A helical minibinder against a carbohydrate-binding domain-containing protein

The binder covers a patch of strands and loops on its target, a carbohydrate-binding domain-containing protein. The strands present two phenylalanines and an arginine, while the loops around them supply a mixture of hydrophobic, acidic and amide side chains.

Target sequence: MEDVTVQDNKTYVCKQVQDDTGNSSLSAINWEAFEALELVETVTGIHPKERTEVRICWSRSHLHIRFRCSDSYAHSTFTKRDDPLYEQDVVEMFIDETGAGTRYMELEISPNNIVFDALVTHDGEAVTNLDLAWRFEGMTTSVERLDEDILMYFIHIPVENFKLPIEPGVSWRVNFYRIDEDEQGFREFQAWQPTGAINYHLPSKFGRLTFV

Starting binder, 71 residues: LPFTLEEIQKGIRKIVSKAVSVAQRTGNNEKGTELYLVARELLANDDPTDEETEDALERLLELIEQIYADQ

Modelled complex:
């Protein structure tokens, strides 16, 4: 068996921040205080053509995620929630709270801020159900172009969306993904924890998100 | 040839994208992954030789045919 850079045990330490005390809607999170994880090509684990960094933190009220994407060309024509965003440019987060690999939340966001969210059931070999009626309630998202080459995604998920409270010591199985189309139309599939295949629905390959 | 490099690349992107989607839906991970890698290599080459283009196209078409046959 040839293992060409697949790592099966990545962990991100998700640090706590205070809730916004100023009654403002948008947190002034100091994102640079948190470590960045980086996505790699999902099949071979090589460095991708377009770099993707993710930073995560949490508060008593929300999980906060930021994607920072190198992106000289972004393509999305979708306009409706739960459109098949994975067919064009997209960033993704999959969350398996229990780590059982049988049921997980799927979140996708397009460059024009269209959301796909679903609850996935998986039998260990394949997806057996995709509940598109399921929603992240109260979630806010935004997408900003920082300059001509950087695209930023901000995601704020109320903690009430999760089955168990987030507390220090809790650990989830998660992965982060991006599909990026270059100017010639070829699609690059990126993952934090590489899956080894063109298939993101492999919960046995997820990394770990540990709250502190 | 009747097609420019740009026209060939556009055709490859369309055909490959659809076949990868078929492979994903049918759980044909190995052929879908190989198709992706062959296409990635061909499309990344700005000035392929005729031999490189012909070899890659033959391999792409073989994989696409196999993916649809496995459907």
């Amino acid at each position: 068996m040839e293992d060409v850079t697949v790592q099966d045990n990545k962990t991100y330490v998700c640090k706590q921040v205070q809730d916004d005390t100023g009654n403002s809607s948008l947190s002034a999170i100091n994102w640079e205080a948190f470590e960045a994880l980086e996505l790699v090509e999902t099949v071979t684990g090589i460095h991708p053509k377009e770099r993707t960094e993710v930073r995560i933190c949490w508060s008593r009220s929300h999980l906060h995620i930021r994607f920072r994407c190198s992106d000289s060309y972004a393509h999305s024509t979708f306009t409706k929630r739960d459109d098949p965003l994975y067919e064009q440019d997209v960033v993704e987060m999959f969350i398996d709270e229990t780590g059982a690999g049988t049921r997980y939340m799927e979140l996708e966001i397009s460059p024009n801020n269209i959301v796909f969210d679903a609850l996935v059931t998986h039998d260990g070999e394949a997806v057996t159900n995709l509940d598109l009626a399921w929603r992240f309630e109260g979630m806010t998202t935004s997408v900003e172009r920082l300059d001509e080459d950087i695209l930023m995604y901000f995601i704020h998920i109320p903690v009430e969306n999760f089955k168990l409270p987030i507390e220090p010591g809790v650990s989830w199985r998660v992965n982060f993904y991006r599909i990026d189309e270059d100017e010639q139309g070829f699609r690059e599939f990126q993952a934090w924890q590489p899956t080894g295949a063109i298939n993101y629905h492999l919960p046995s390959k997820f990394g770990r998100l540990t709250f502190v | 040839l009747p097609f420019t490099l740009e026209e060939i690349q556009k055709g490859i992107r369309k055909i490959v994208s659809k076949a990868v989607s078929v492979a994903q839906r049918t759980g044909n991970n190995e052929k879908g992954t190989e198709l992706y890698l062959v296409a990635r290599e061909l499309l990344a080459n700005d000035d392929p030789t005729d031999e490189e283009t012909e070899d890659a196209l033959e391999r792409l078409l073989e994989l696409i045919e196999q993916i649809y046959a496995d459907q």

All structures and outcomes here are computed, not measured, with changes in binding reflecting how a prediction model rates each variant's interface.

The starting binder, which is the first running best, meets the target mainly through helix 2. Its Tyr36 lies against target Val43, Phe186, Phe189 and Ile198 and forms a hydrogen bond with Glu41.

1. Gln9Glu, Thr33Ser and Tyr36Glu together are predicted to destabilize the complex greatly, and the starting design is kept. Binder Gln9 has no consistent partner, whereas Thr33 touches target Val43 and hydrogen-bonds to the Ile198 backbone. The mutant cannot be placed reliably on the target, so its contacts are unknown. A likely cause is Glu36, which replaces an aromatic ring with a negative charge among hydrophobic residues and beside target Glu41.

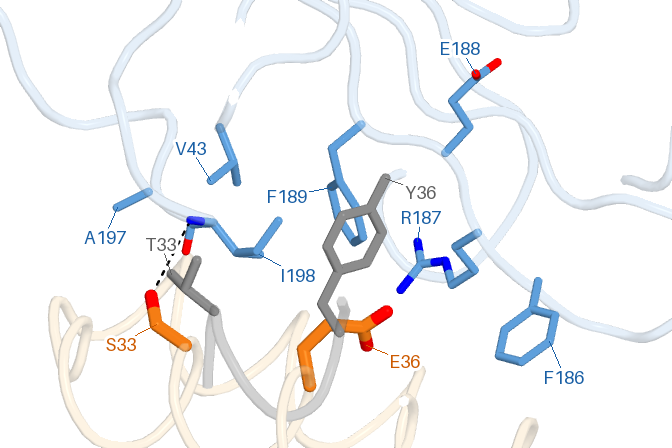
Tyr36Glu and Thr33Ser near target Val43, Phe186, Phe189 and Ile198, with old side chains in gray, new ones in orange and target residues in blue. Each close-up shows one of several predicted models, with close polar atoms joined by dashes; the discussion ignores those that don't recur across predictions.

2. With Gln24Leu, Asn29Val and Gly32Phe, the modelled interaction gets weaker, and none is retained. Beforehand, binder Gln24 and Gly32 only graze target Ile198, and Asn29 rests against target Asn199. No dependable binding mode emerges afterwards. A phenyl ring may not fit where glycine sits, or position 29 may need a polar group.

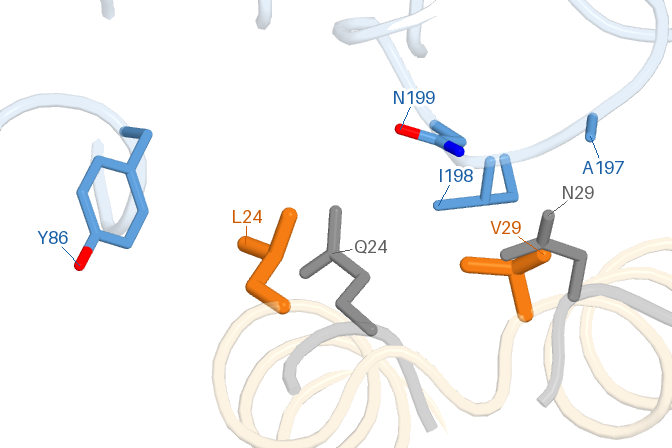
Gln24Leu and Asn29Val near target Tyr86, Ala197, Ile198 and Asn199.

3. The mutant carrying Ala39Lys, Arg40Tyr and Leu43Phe is inferior by the score and is set aside. All three original helix 2 residues touch target Phe186, and Arg40 also forms salt bridges with target Glu41 and Glu188. The mutant's placement is uncertain, but a lysine and two new rings may crowd Phe186, and tyrosine cannot reproduce the ion pairs.

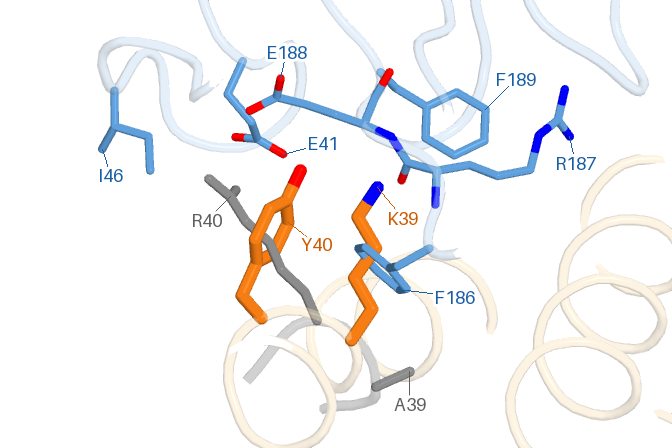
Arg40Tyr and Ala39Lys, overlaid on the earlier design's pose, near target Glu41, Phe186 and Glu188.

4. Leu60Met is predicted to be neutral, so leucine stays. The position lies in binder helix 3, where neither side chain makes lasting contact with the target. An exchange of similarly sized hydrophobic residues away from the interface would be expected to matter little.

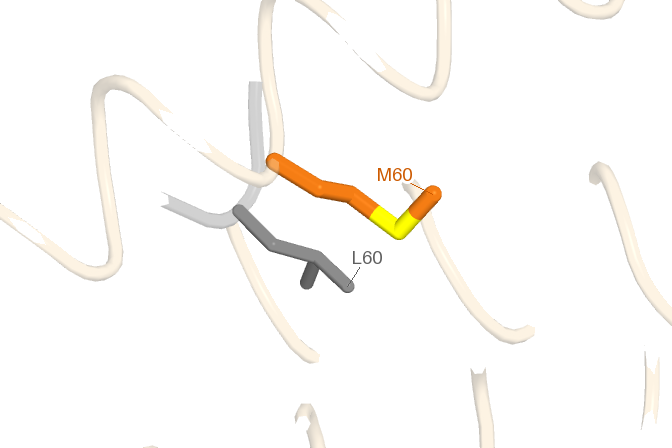
Leu60Met, with no target residue close enough to be drawn.

5. Pairing Gln9Tyr with Arg40Phe is predicted to be deleterious, and the starting design remains the running best. Binder Gln9 has no regular contact to lose, while replacing Arg40 removes the charge that pairs with target Glu41 and Glu188. No trustworthy arrangement is found for the mutant. As in mutant 3, an aromatic residue at position 40 accompanies a decline, though never as the sole change.

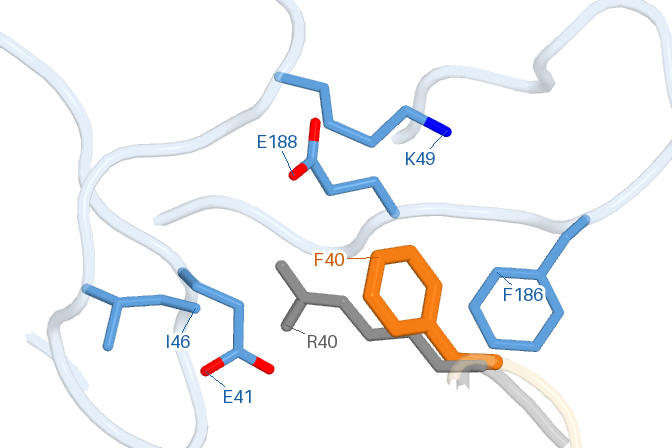
Arg40Phe, overlaid on the earlier design's pose, near target Glu41, Lys49, Phe186 and Glu188.

6. Asn29Thr, Ala39Phe and Arg40Glu are jointly predicted to stabilize the complex, and this mutant becomes the running best. Binder Thr29 keeps the contact with target Asn199 and adds a hydrogen bond to it. Phe39 offers target Phe186 a ring in place of a methyl group, and binder Val20 now meets target Ile198. Glu40 gives up the arginine's salt bridges and finds no steady partner. The gains presumably outweigh any cost of that loss, which suggests that missing salt bridges are not the whole explanation for mutants 3 and 5.

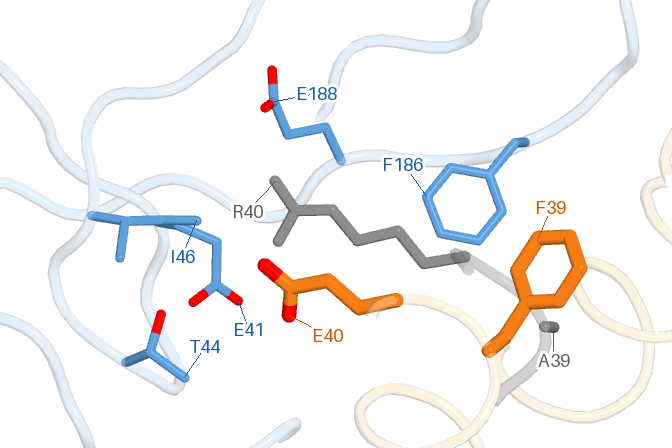
Arg40Glu and Ala39Phe near target Glu41, Ile46, Phe186 and Glu188.

7. Adding Ser21Asp and Gln24Met in helix 1 makes the modelled interaction stronger, and both are carried forward. Where binder Ser21 forms a hydrogen bond with target Arg187, Asp21 lies against the arginine and forms a salt bridge. Binder Gln24 by now touches target Phe189 and Ile198, and Met24 keeps both while reaching Asn199 and Tyr200. Charge pairing and the fit of a flexible nonpolar chain could each contribute, but their shares cannot be separated.

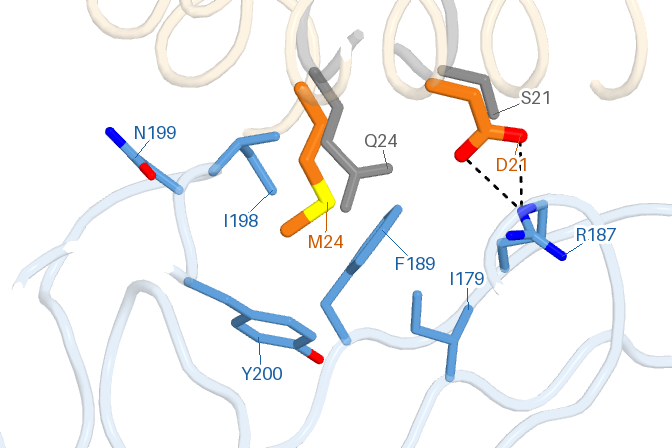
Gln24Met and Ser21Asp near target Arg187, Phe189, Ile198, Asn199 and Tyr200.

8. Met24Gln, Thr29Ile and Phe39Ala give a mutant that is far inferior by the score, leaving mutant 7 in place. Binder Gln24 retains only target Phe189, Ile29 touches target Asn199 without the hydrogen bond, and Ala39 falls short of target Phe186. Packing is also lost between binder Asp21 and target Arg187, and between binder Arg25 and target Tyr86, so the disturbance appears to spread beyond the mutated sites.

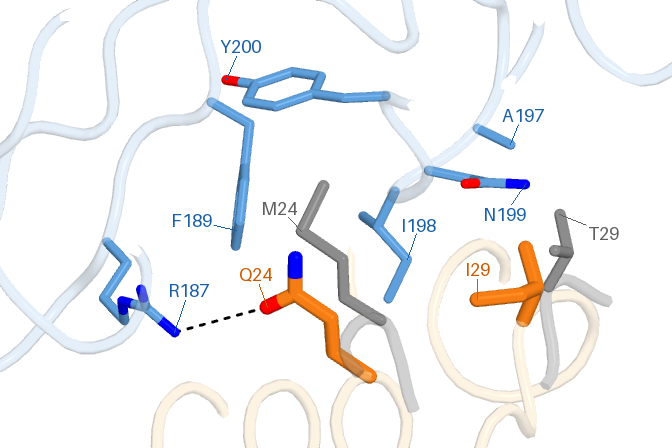
Met24Gln and Thr29Ile near target Phe189, Ile198, Asn199 and Tyr200.

9. Met24Gln with Thr29Ile is predicted to be strongly deleterious, and the pair is dropped. Binder Gln24 now touches only target Ile198, and Ile29 has no hydroxyl to offer target Asn199. Binder Asp21 and Arg25 lose the same packing as before, although Thr33 gains contact with target Val43. Keeping Phe39 is evidently not enough to offset these two mutations.

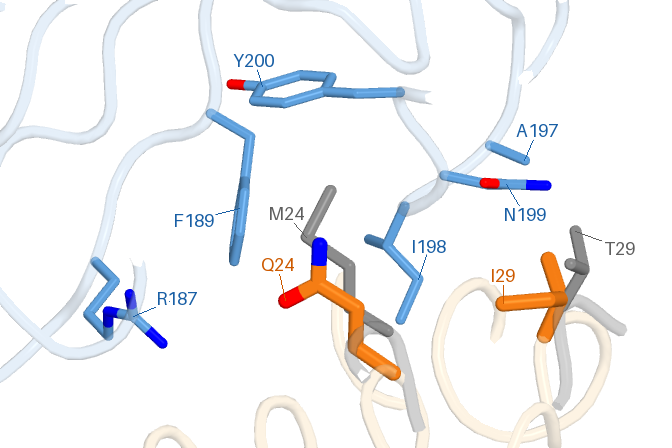
Met24Gln and Thr29Ile beside target Arg187, Phe189 and Ala197 through Tyr200.

10. Lys14Arg leaves the modelled interaction about the same and is not adopted. Binder Lys14, in helix 1, merely brushes target Gln184, and Arg14 holds no persistent contact. The charge is conserved, and there seems to be little at stake at this edge of the interface.

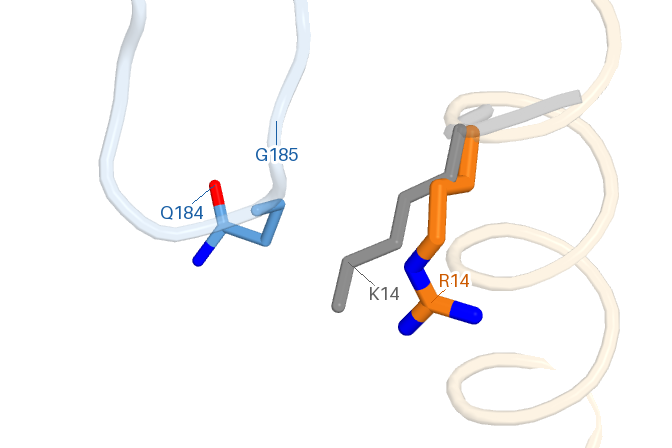
Lys14Arg near target Gln184 and Gly185.

11. The combination of Asp21Thr, Thr29Ile and Leu37Arg is predicted to destabilize the complex severely, so mutant 7 stands. It removes the binder's charged partner for target Arg187 and its hydroxyl for Asn199, and puts a charge where leucine touches target Val43. Any of these could be costly, and without a reliable model of the bound mutant they cannot be told apart.

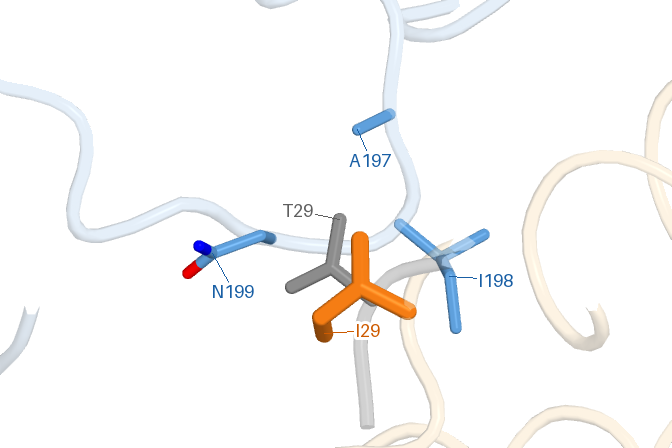
Thr29Ile near target Ala197, Ile198 and Asn199.

12. When Met24Gln is combined with Phe39Ala, the modelled interaction gets much weaker, and the running best is unchanged. Binder Gln24 still meets target Phe189 and Ile198 but no longer Asn199 or Tyr200, while Ala39 loses hold of target Phe186. Since Thr29 is intact, reduced packing at one or both sites seems sufficient for a large decline. Met24Gln is common to mutants 8, 9 and 12, which implicates it without isolating it.

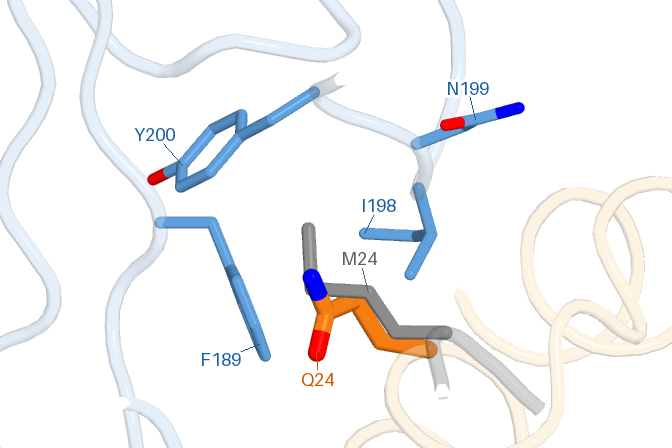
Met24Gln near target Phe189, Ile198, Asn199 and Tyr200.

13. Arg13Ile is predicted to be beneficial and yields the new running best. Binder Arg13, in helix 1, forms a hydrogen bond with target Gln184, whereas Ile13 settles along Gln184, Gly185 and Phe186. This gain belongs to a single mutation. A compact hydrophobic side chain probably fits the start of this strand better than a long, mobile, charged one.

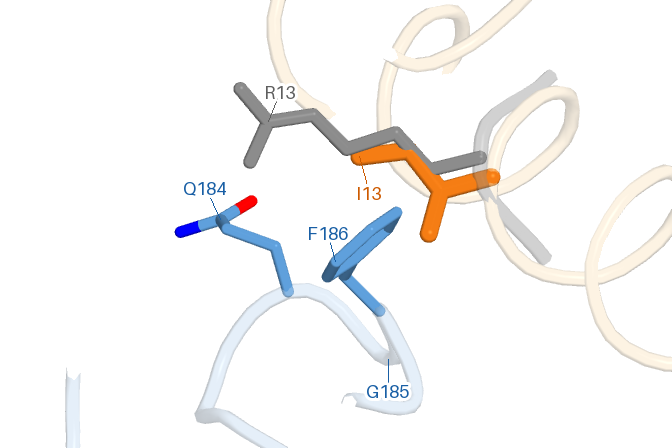
Arg13Ile near target Gln184, Gly185 and Phe186.

14. A mutant bearing Ile13Arg and Thr29Ile is markedly inferior by the score, and mutant 13 is kept. Binder Arg13 touches target Phe186 and forms a salt bridge with Asp182, but it sits near the like charge of Lys49 and lacks the isoleucine's packing against Gln184 and Gly185. Ile29 forfeits the hydrogen bond to target Asn199, and binder Met24 loses contact with that residue. This sequence is simply mutant 7 with Thr29Ile. Because it trails the running best by more than mutant 7 does, Ile29 appears to carry a cost of its own.

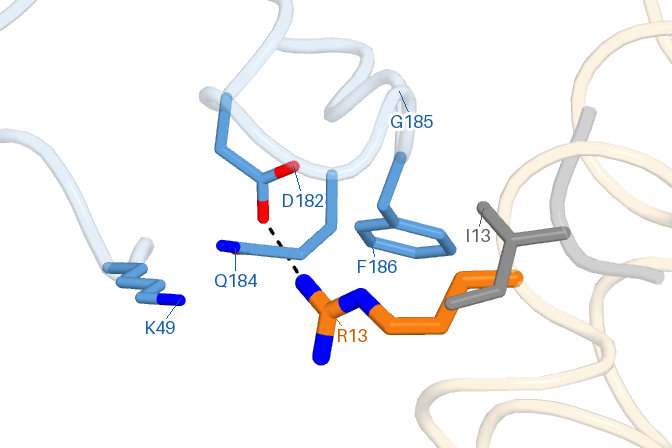
Ile13Arg near target Lys49, Asp182, Gln184 and Phe186.

15. Lys18Arg plus Asp21Pro is predicted to be highly deleterious, and neither is taken up. Binder position 18 stays clear of the target with either side chain. Pro21 touches target Arg187 but cannot form the salt bridge, and proline, lacking a backbone amide hydrogen, may distort helix 1. Consistent with a shifted binder, Lys10 and Ile13 lose target Gln184 and Tyr36 loses target Phe186, which Glu40 now touches. Proline is the likelier cause, though it is not tested alone.

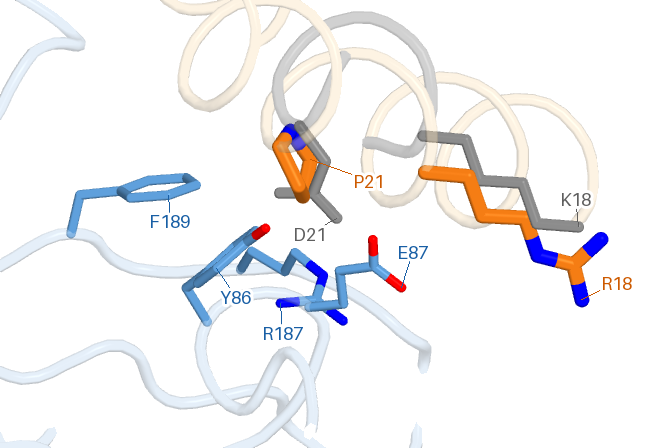
Asp21Pro and Lys18Arg near target Tyr86, Glu87, Arg187 and Phe189.

The best design overall is mutant 13, which carries Arg13Ile, Ser21Asp, Gln24Met, Asn29Thr, Ala39Phe and Arg40Glu. It is far superior to the starting binder by the score, and its interface is predicted with confidence.

Final sequence: LPFTLEEIQKGIIKIVSKAVDVAMRTGNTEKGTELYLVFEELLANDDPTDEETEDALERLLELIEQIYADQ

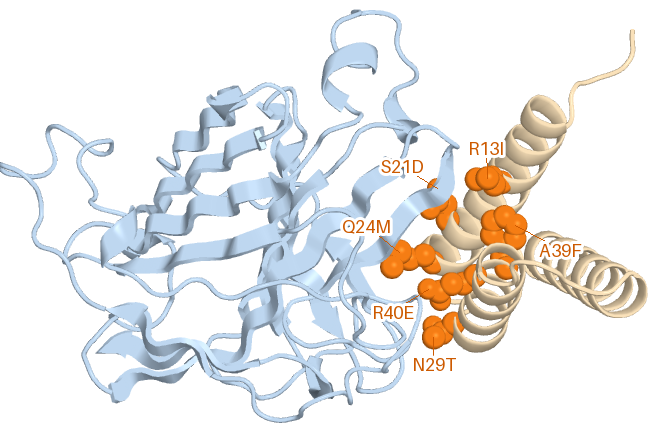
The whole final complex, with the target in pale blue, the binder in pale orange and the side chains that differ from the start as orange spheres.

The predictions favor a binder that covers target Phe186, Phe189 and Ile198 with nonpolar surface from two helices. Binder Tyr36 spans all three and hydrogen-bonds to target Glu41. Binder Ile13, Phe39 and Leu43 gather around Phe186, Val20 and Met24 cover Phe189 and Ile198, and Leu37 meets target Val43. Of these, only Ile13 is supported by a single-mutation comparison.

Around this core, the favored polar side chains are short: binder Asp21 pairs with target Arg187, Thr29 hydrogen-bonds to target Asn199, and Ser17 and Thr33 bond to the target backbone at Gly185 and Ile198, respectively. Salt bridges from position 40 appear dispensable, although Glu40 lies near the like charge of target Glu41 and is not shown to help.

The predictions argue against isoleucine at position 29 and a return to arginine at 13. More tentatively, since these changes come only in combinations, they disfavor glutamine at 24, alanine at 39, proline or threonine at 21, aromatic residues at 32 or 40, and charges at 36, 37 or 39.